The starting design is an 85-residue minibinder that lays its third helix along a largely hydrophobic, helical face of its target, supported by its second helix and the loop between them. The target is a STAS/SEC14 domain-containing protein from Polyangium, possibly just one domain of it.

Target sequence: MDTPSDGWEYLGRHPIRFEPPDIVICRPIGAVTADDVRAGMAYLDRTSKRIGRGVIYLADLSELTRYAPEMVLQNFKSFPVGAMRASAMFGANPYQRAVTDMILRATRLLGLEIGRIPIASFPDEAAARAWVEELRRKG

Starting binder: MKEELKKKLSALFFAARLLYKDNKDNPAVKDLYDEAKELHDLVYYDNDDDGDPNEDDLKTMIEVFSLVLRIVIRQLSRERRRRRR

Predicted structure:
């Protein structure tokens, strides 16, 4: 039996879980390492293959303190094709939002697959989830 | 320590401005300059708003800004090579 005891799996210290039918949500706490990013990408890849479509990825940035943008970008170069069809981030401070925008710009300049995916930032989880409902529209 | 980090961020902004000055027709360079200007203004002139950036925020901004600047410069070099006869 492989069910996590609290309903969450963990990438290091960072909670992540699947919400049927197609959402993966992660709530990073503190510093995010390159290993955490690789594990997150593997989680998205496994989940998307299991459900037969790209996931919608929600990221709660409210407890995030630090990560290395260059390491994140290097991992995005090998991002699994088709694993993610949209992403919404929320809870970031203005400086974290600016960093996120620059990383997304980098992915588009480099022509990476992840740069073609709808990715947006929101002030809170409710706004992010409302946007997800718009994406789902067919219900 | 914050002052040194803010000076590094300003140097990156002025590098982006110089790059834009010579490449005004390039949308990627213009976008970089516009975002760099917003970051510079946010850090230097909006101290009372959402709190002063901490050292981790400044370091992360410097790292990503340097990264994007390098990517844009590389693309400009590639364009110049493709245009040579």
């Amino acid at each position: 039996m492989d069910t996590p005891s609290d309903g969450w799996e963990y990438l290091g210290r960072h909670p992540i879980r699947f919400e049927p039918p197609d959402i993966v949500i992660c709530r990073p706490i503190g510093a995010v390492t390159a290993d955490d990013v690789r594990a997150g990408m593997a989680y998205l890849d496994r989940t998307s293959k299991r459900i037969g479509r790209g996931v919608i990825y929600l990221a709660d940035l409210s407890e995030l303190t630090r990560y290395a943008p260059e390491m994140v970008l290097q991992n995005f170069k090998s991002f699994p094709v088709g694993a993610m069809r949209a992403s919404a981030m929320f809870g970031a401070n203005p400086y974290q939002r600016a960093v996120t925008d620059m990383i997304l710009r980098a992915t588009r300049l480099l022509g990476l697959e992840i740069g073609r995916i709808p990715i947006a930032s929101f002030p809170d989880e409710a706004a992010a989830r409302a946007w997800v409902e718009e994406l789902r529209r067919k219900g | 320590m914050k002052e040194e980090l803010k000076k590094k961020l300003s140097a990156l902004f002025f590098a982006a401005r110089l790059l834009y000055k010579d490449n005004k027709d390039n949308p990627a360079v213009k976008d970089l300059y516009d975002e760099a200007k917003e970051l510079h203004d946010l850090v230097y002139y909006d101290n009372d708003d959402d709190g002063d950036p901490n050292e981790d925020d400044l370091k992360t901004m410097i790292e990503v800004f340097s990264l994007v600047l390098r990517i844009v410069i590389r693309q400009l070099s590639r364009e110049r090579r493709r245009r040579r006869r």

Binder Met61, Val64 and Val68 cover a patch around target Val99 and Met102, while the binder's loop gathers around target Tyr95. Salt bridges reach target Arg66, Glu70 and Arg105. Every structure and outcome here is computed, and nothing has been measured. Each variant makes replacements in the incumbent, the best binder so far.

Problem: What does phenylalanine in place of Val64 do in the third helix?

Solution: It is a predicted loss. The ring reaches target Tyr67 but gives up Met102, suggesting that compact valine fits this central spot better.

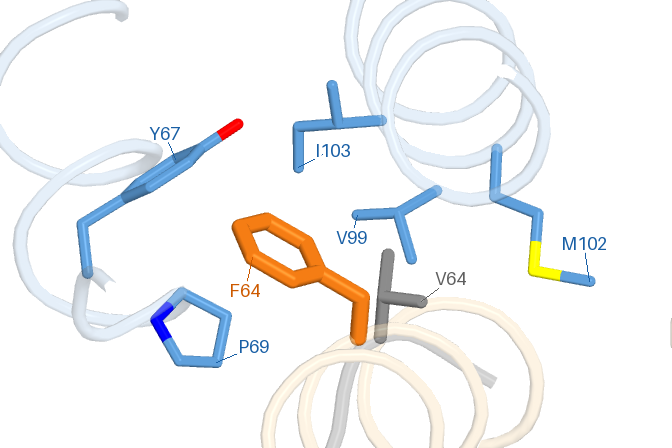
Phenylalanine (orange) in place of Val64 (gray), with target Tyr67, Pro69, Val99, Met102 and Ile103 in blue. Each close-up shows one of several predicted models, with close polar atoms joined by dashes; the text goes by what most predictions agree on, which may be fewer bonds.

Problem: How about valine in place of loop residue Asp50, with phenylalanine in place of Met61 and tryptophan in place of Leu67 in the third helix?

Solution: The combination is expected to hurt. Valine adds target Tyr95, phenylalanine keeps methionine's partners, and tryptophan loses target Glu70. The larger rings may fit poorly, but no replacement can be singled out.

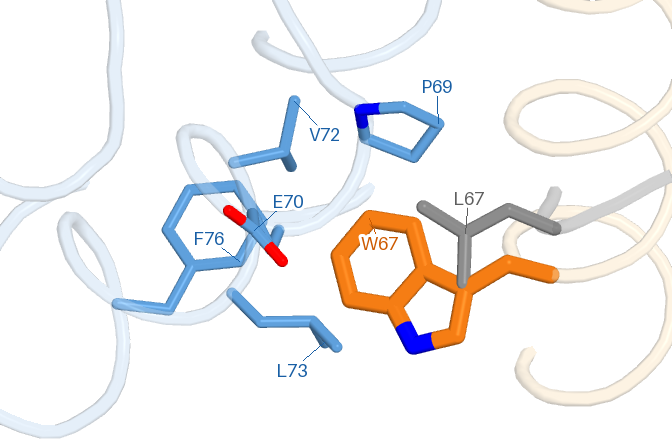
Tryptophan in place of Leu67, near target Glu70 and Leu73.

Problem: Does valine in place of Arg70 matter in the third helix?

Solution: Predicted binding hardly moves, so the incumbent stays. The salt bridge to target Glu70 disappears, perhaps offset by new packing elsewhere against target Thr65, Val72 and Phe76.

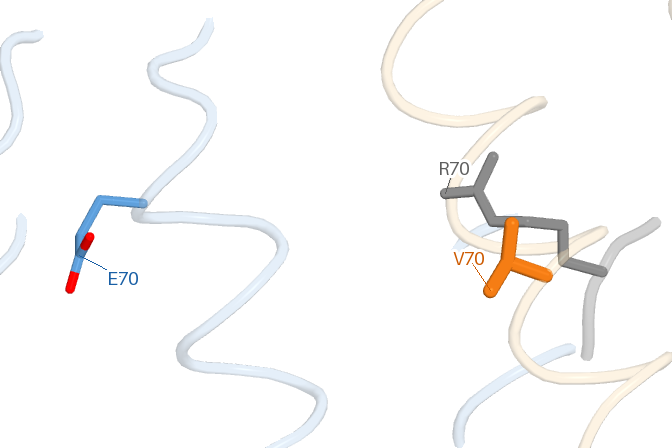
Valine in place of Arg70, with target Glu70.

Problem: What about glutamate in place of Leu42 in the second helix?

Solution: The model sees a tie, and leucine remains. Glutamate loses target Pro94 but still lies against Tyr95, possibly using its nonpolar stem.

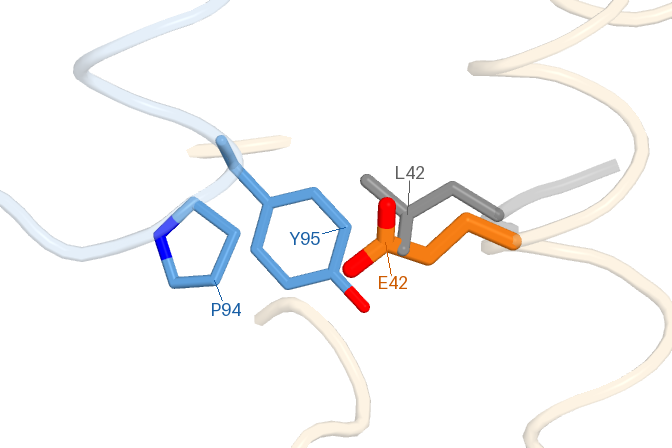
Glutamate in place of Leu42, beside target Pro94 and Tyr95.

Problem: What follows from methionine in place of Leu42, plus phenylalanine in place of Glu63 and valine in place of Gln75 in the third helix?

Solution: The set is predicted to be neutral and is not kept. Position 42 gains a backbone hydrogen bond to target Tyr95, and phenylalanine reaches target Val72 and Leu73. Valine cannot make glutamine's hydrogen bond to the backbone of target Leu109, which may cancel those additions.

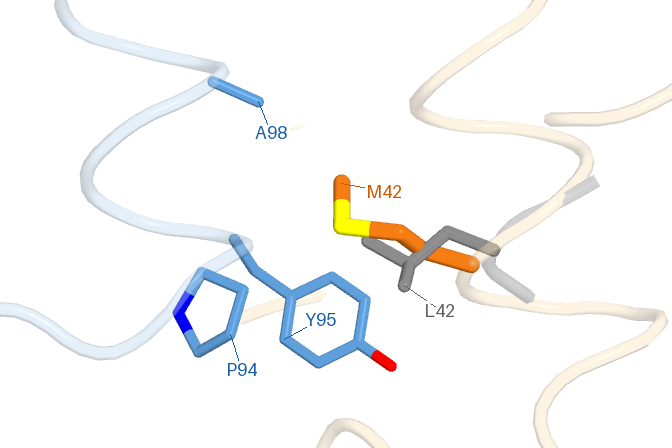
Methionine in place of Leu42, near target Pro94, Tyr95 and Ala98.

Problem: How does methionine in place of Val68 fare in the third helix?

Solution: It is a predicted gain and becomes the incumbent. Valine touches only target Met102, whereas methionine also reaches Arg105, Ala106 and Leu109. Its long, flexible side chain probably fills space along the target helix that valine leaves empty.

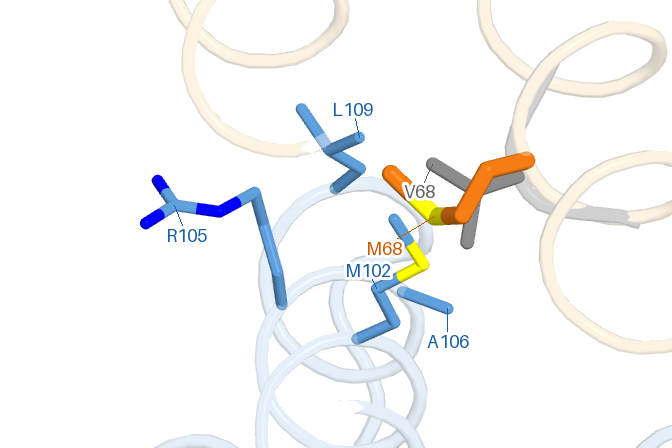
Methionine in place of Val68, with target Met102, Arg105, Ala106 and Leu109.

Problem: What does isoleucine in place of Leu39 do in the second helix?

Solution: Modelled binding is about the same, so leucine stays. Isoleucine packs against target Ala98, which leucine only grazes, and Met102. Binder Met68 loses that same methionine, so this looks like an even trade.

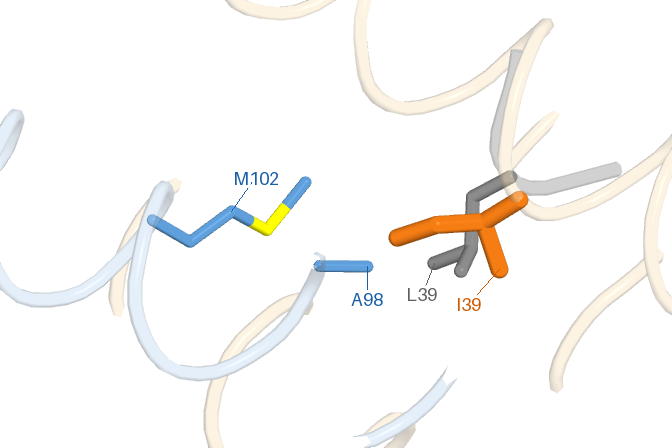
Isoleucine in place of Leu39, beside target Ala98 and Met102.

Problem: And phenylalanine in place of Ile71 in the third helix?

Solution: This variant is less likely to bind, by the model. The ring keeps target Leu110 but trades Leu109 for Leu73 and Lys77. Contacts shift as far away as binder Thr60, suggesting that the bulk disturbs how the helix sits.

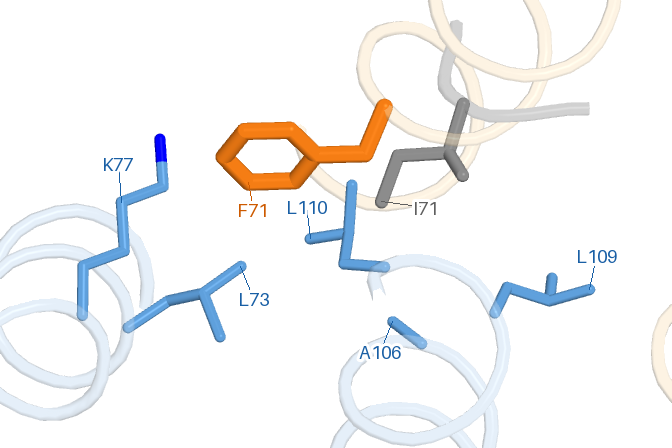
Phenylalanine in place of Ile71, among target Leu73, Lys77, Leu109 and Leu110.

Problem: What comes of glutamine in place of Thr60, early in the third helix?

Solution: It is predicted to stabilize the complex and is carried forward. Glutamine leaves target Val99, keeps Pro69, and reaches Arg66 and Tyr67. Its amide hydrogen-bonds to that tyrosine's backbone, plausibly anchoring the binder to a target loop beyond threonine's reach.

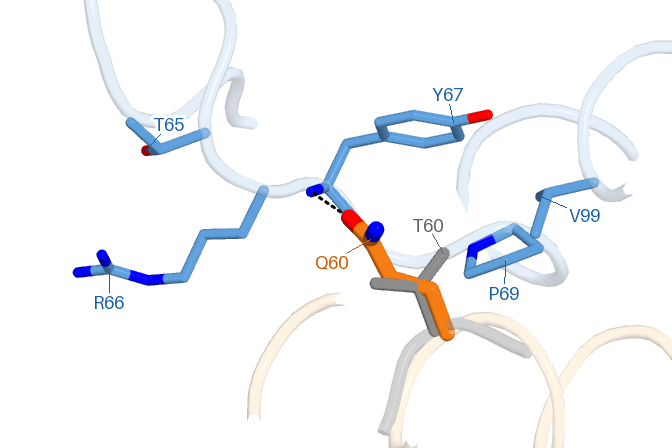
Glutamine in place of Thr60, with target Arg66, Tyr67, Pro69 and Val99.

Problem: Does glutamine in place of Glu35 matter in the second helix?

Solution: The prediction is level, and the incumbent stands. Glutamine gives up the salt bridge to target Arg105 but still packs against it and Met102, so the charge seems dispensable.

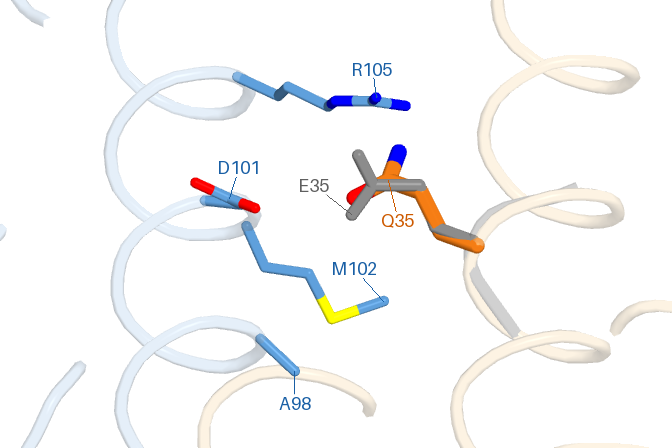
Glutamine in place of Glu35, near target Asp101, Met102 and Arg105.

Problem: What does valine in place of Asp50 do alone?

Solution: It makes no clear difference to predicted binding and is set aside. This loop position keeps target Pro94 and adds Tyr95, apparently too little to matter by itself.

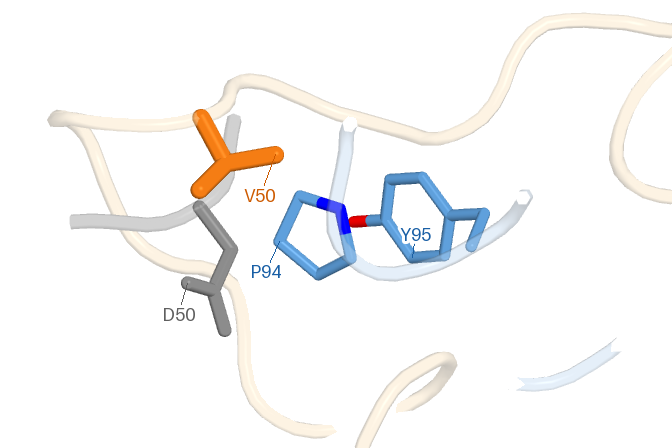
Valine in place of Asp50, beside target Pro94 and Tyr95.

Problem: How about isoleucine in place of Leu9 in the first helix, glutamine in place of Glu35, and histidine in place of loop residue Asp46?

Solution: Together they are expected to help, and all enter the incumbent. Position 9 has no lasting target contact, glutamine again keeps its packing without the salt bridge, and histidine newly brushes target Tyr95. Binder Gln60 also picks up target Val99. These small shifts do not clearly explain the result.

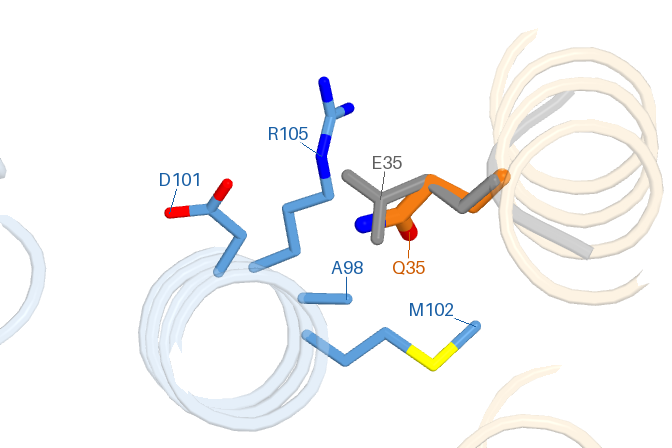
Glutamine in place of Glu35, with target Ala98, Asp101, Met102 and Arg105.

Problem: What happens with glutamate in place of both Asp52 in the loop and Asp56 in the third helix, plus isoleucine in place of Phe65 further along?

Solution: Expected binding holds steady, and none is kept. The new side chains meet the same partners as the old: target Tyr95 (faintly), Arg66 and Met102, respectively. Preserving charge and hydrophobic character may be enough here.

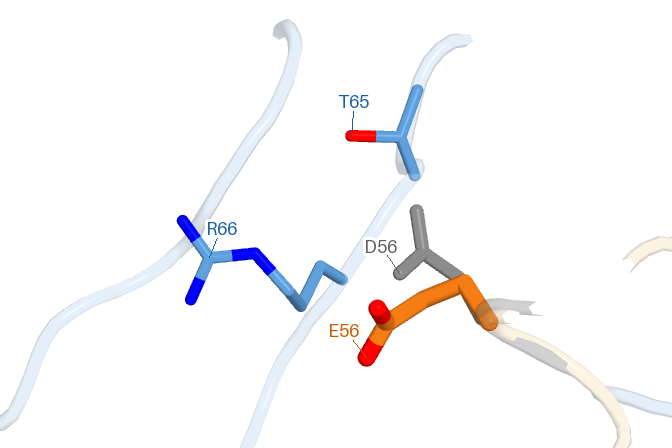
Glutamate in place of Asp56, near target Thr65 and Arg66.

Problem: What about aspartate in place of Glu63?

Solution: It is a computed draw, so glutamate stays. The shorter acid loses target Ala68 but keeps Pro69 and the hydrogen bond to the backbone of target Glu70, whose like charge remains close.

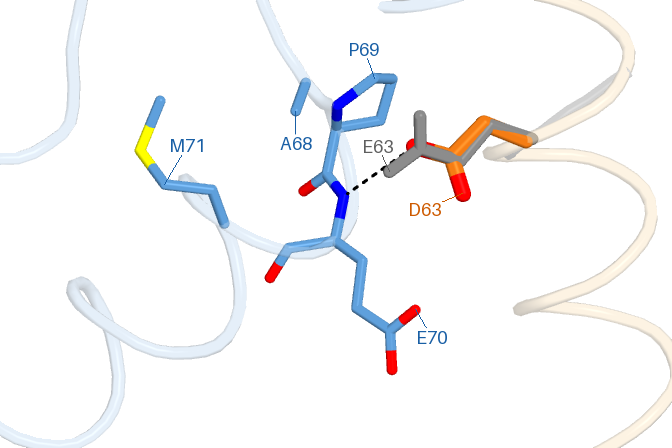
Aspartate in place of Glu63, beside target Ala68, Pro69 and Glu70.

Problem: What if one variant has isoleucine in place of Leu39, aspartate in place of both loop residue Asn47 and Glu63, and valine in place of Asp50?

Solution: It is more likely to bind, by the model, and becomes the incumbent. Isoleucine packs against target Ala98 and Met102, valine adds target Tyr95, and position 47 makes no lasting contact. Binder Asp63 retains only target Pro69, shedding both the hydrogen bond and the like-charge encounter with target Glu70. Better packing and less repulsion may add up, although the replacements tried singly were neutral on earlier incumbents.

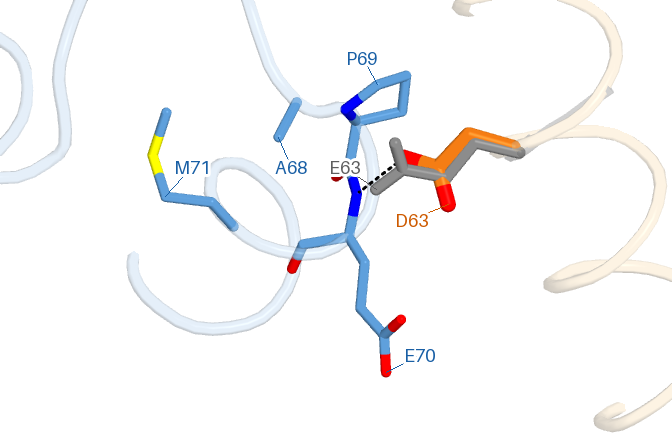
Aspartate in place of Glu63, with target Ala68, Pro69, Glu70 and Met71.

Problem: How does the third helix take glutamate in place of Asp57 and tyrosine in place of both Gln60 and Arg74?

Solution: The result is a large predicted loss. Binder Tyr60 keeps the hydrogen bond to target Tyr67, but both it and binder Asp56 lose target Arg66. Glutamate adds a hydrogen bond to target Asn93, and position 74 stays off the interface. Releasing target Arg66 may contribute, though the contacts hardly explain so big a drop.

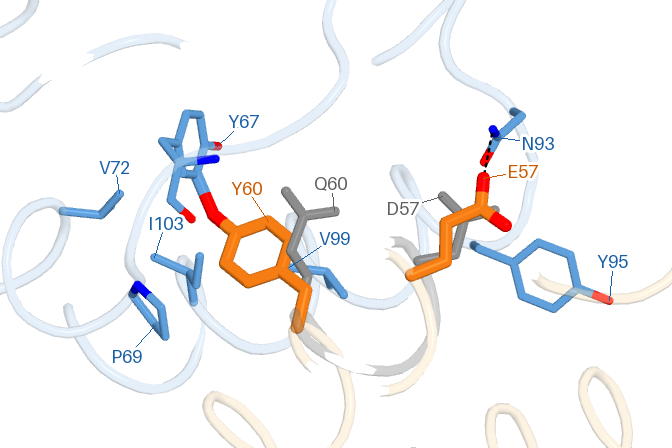
Tyrosine in place of Gln60 and glutamate in place of Asp57, near target Tyr67, Pro69, Asn93 and Tyr95.

Problem: What about serine in place of both Asp31, in the second helix, and Asp57, with phenylalanine in place of Asp56?

Solution: This set is predicted to destabilize the complex. Binder Ser31 trades a salt bridge with target Arg105 for a hydrogen bond, and binder Ser57 only skims target Tyr95. Phenylalanine keeps target Arg66, but binder Gln60 loses packing there. Removing acids near the target's arginines may be part of the cost.

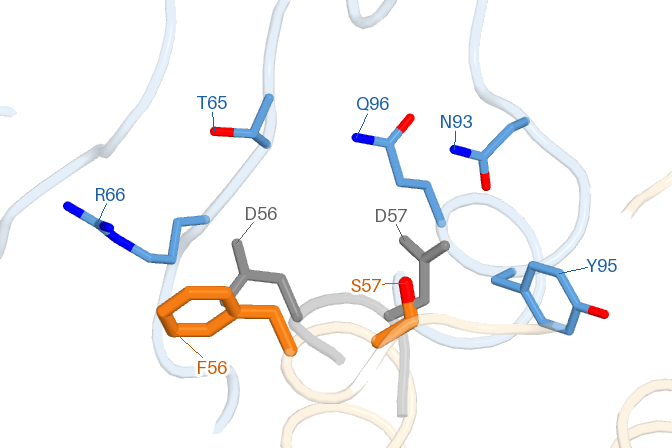
Phenylalanine in place of Asp56 and serine in place of Asp57, near target Arg66 and Tyr95.

Problem: What does proline in place of Leu42 do?

Solution: It is expected to hurt. Proline loses target Pro94 and scarcely meets Tyr95, which also loses its hydrogen bond from binder His46. Since glutamate is tolerated here without that Pro94 contact, the likelier causes are a distorted helix and a looser hold on the tyrosine.

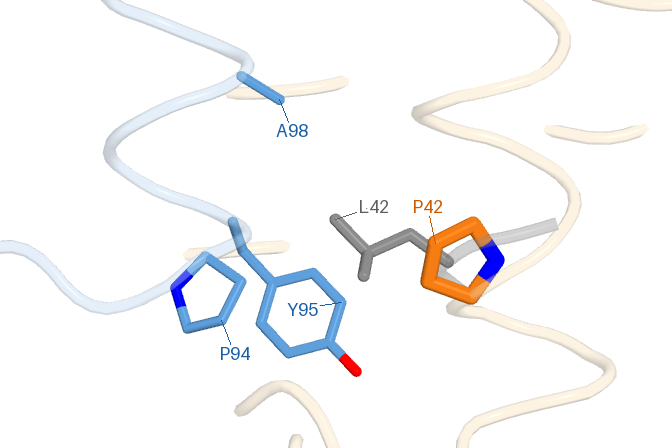
Proline in place of Leu42, with target Pro94, Tyr95 and Ala98.

The best design overall is: MKEELKKKISALFFAARLLYKDNKDNPAVKDLYDQAKEIHDLVYYHDDDVGDPNEDDLKQMIDVFSLMLRIVIRQLSRERRRRRR

It carries Ile9, Gln35, Ile39, His46, Asp47, Val50, Gln60, Asp63 and Met68. Together they give a large predicted gain over the start, with a confidently modelled interface.

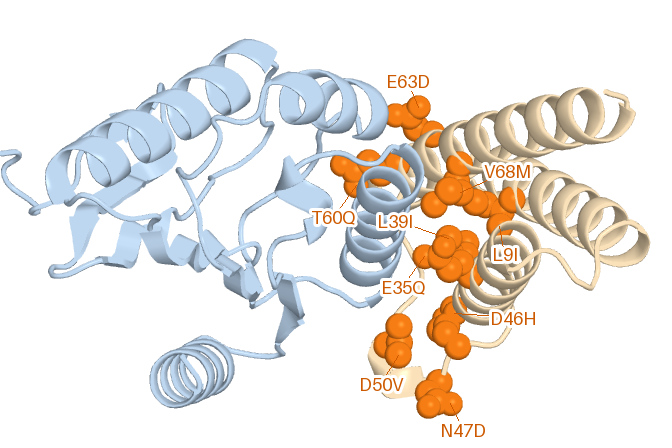
The whole final complex, with the target pale blue, the binder pale orange and side chains that differ from the start as orange spheres.

The predictions favor a binder whose third helix presents well-fitted aliphatic side chains: compact valine at 64, isoleucine at 71, and a long methionine at 68 spanning target Met102 to Leu109, with binder Met61 and Leu67 completing the strip. At 60 they favor glutamine, which reaches the backbone of target Tyr67 while packing against Arg66. Binder positions 39, 42 and 50 add nonpolar cover around target Pro94, Tyr95 and Ala98, although the replacements at 39 and 50 appear in a predicted gain only as part of a group.

The salt bridges from binder positions 35 and 70 each look optional, whereas the aspartates at 31, 56 and 57 are best not removed together. The model disfavors phenylalanine at 64 or 71 and proline at 42. Aromatic rings at 60, 61 and 67 also deserve caution, though that evidence comes only from combined replacements.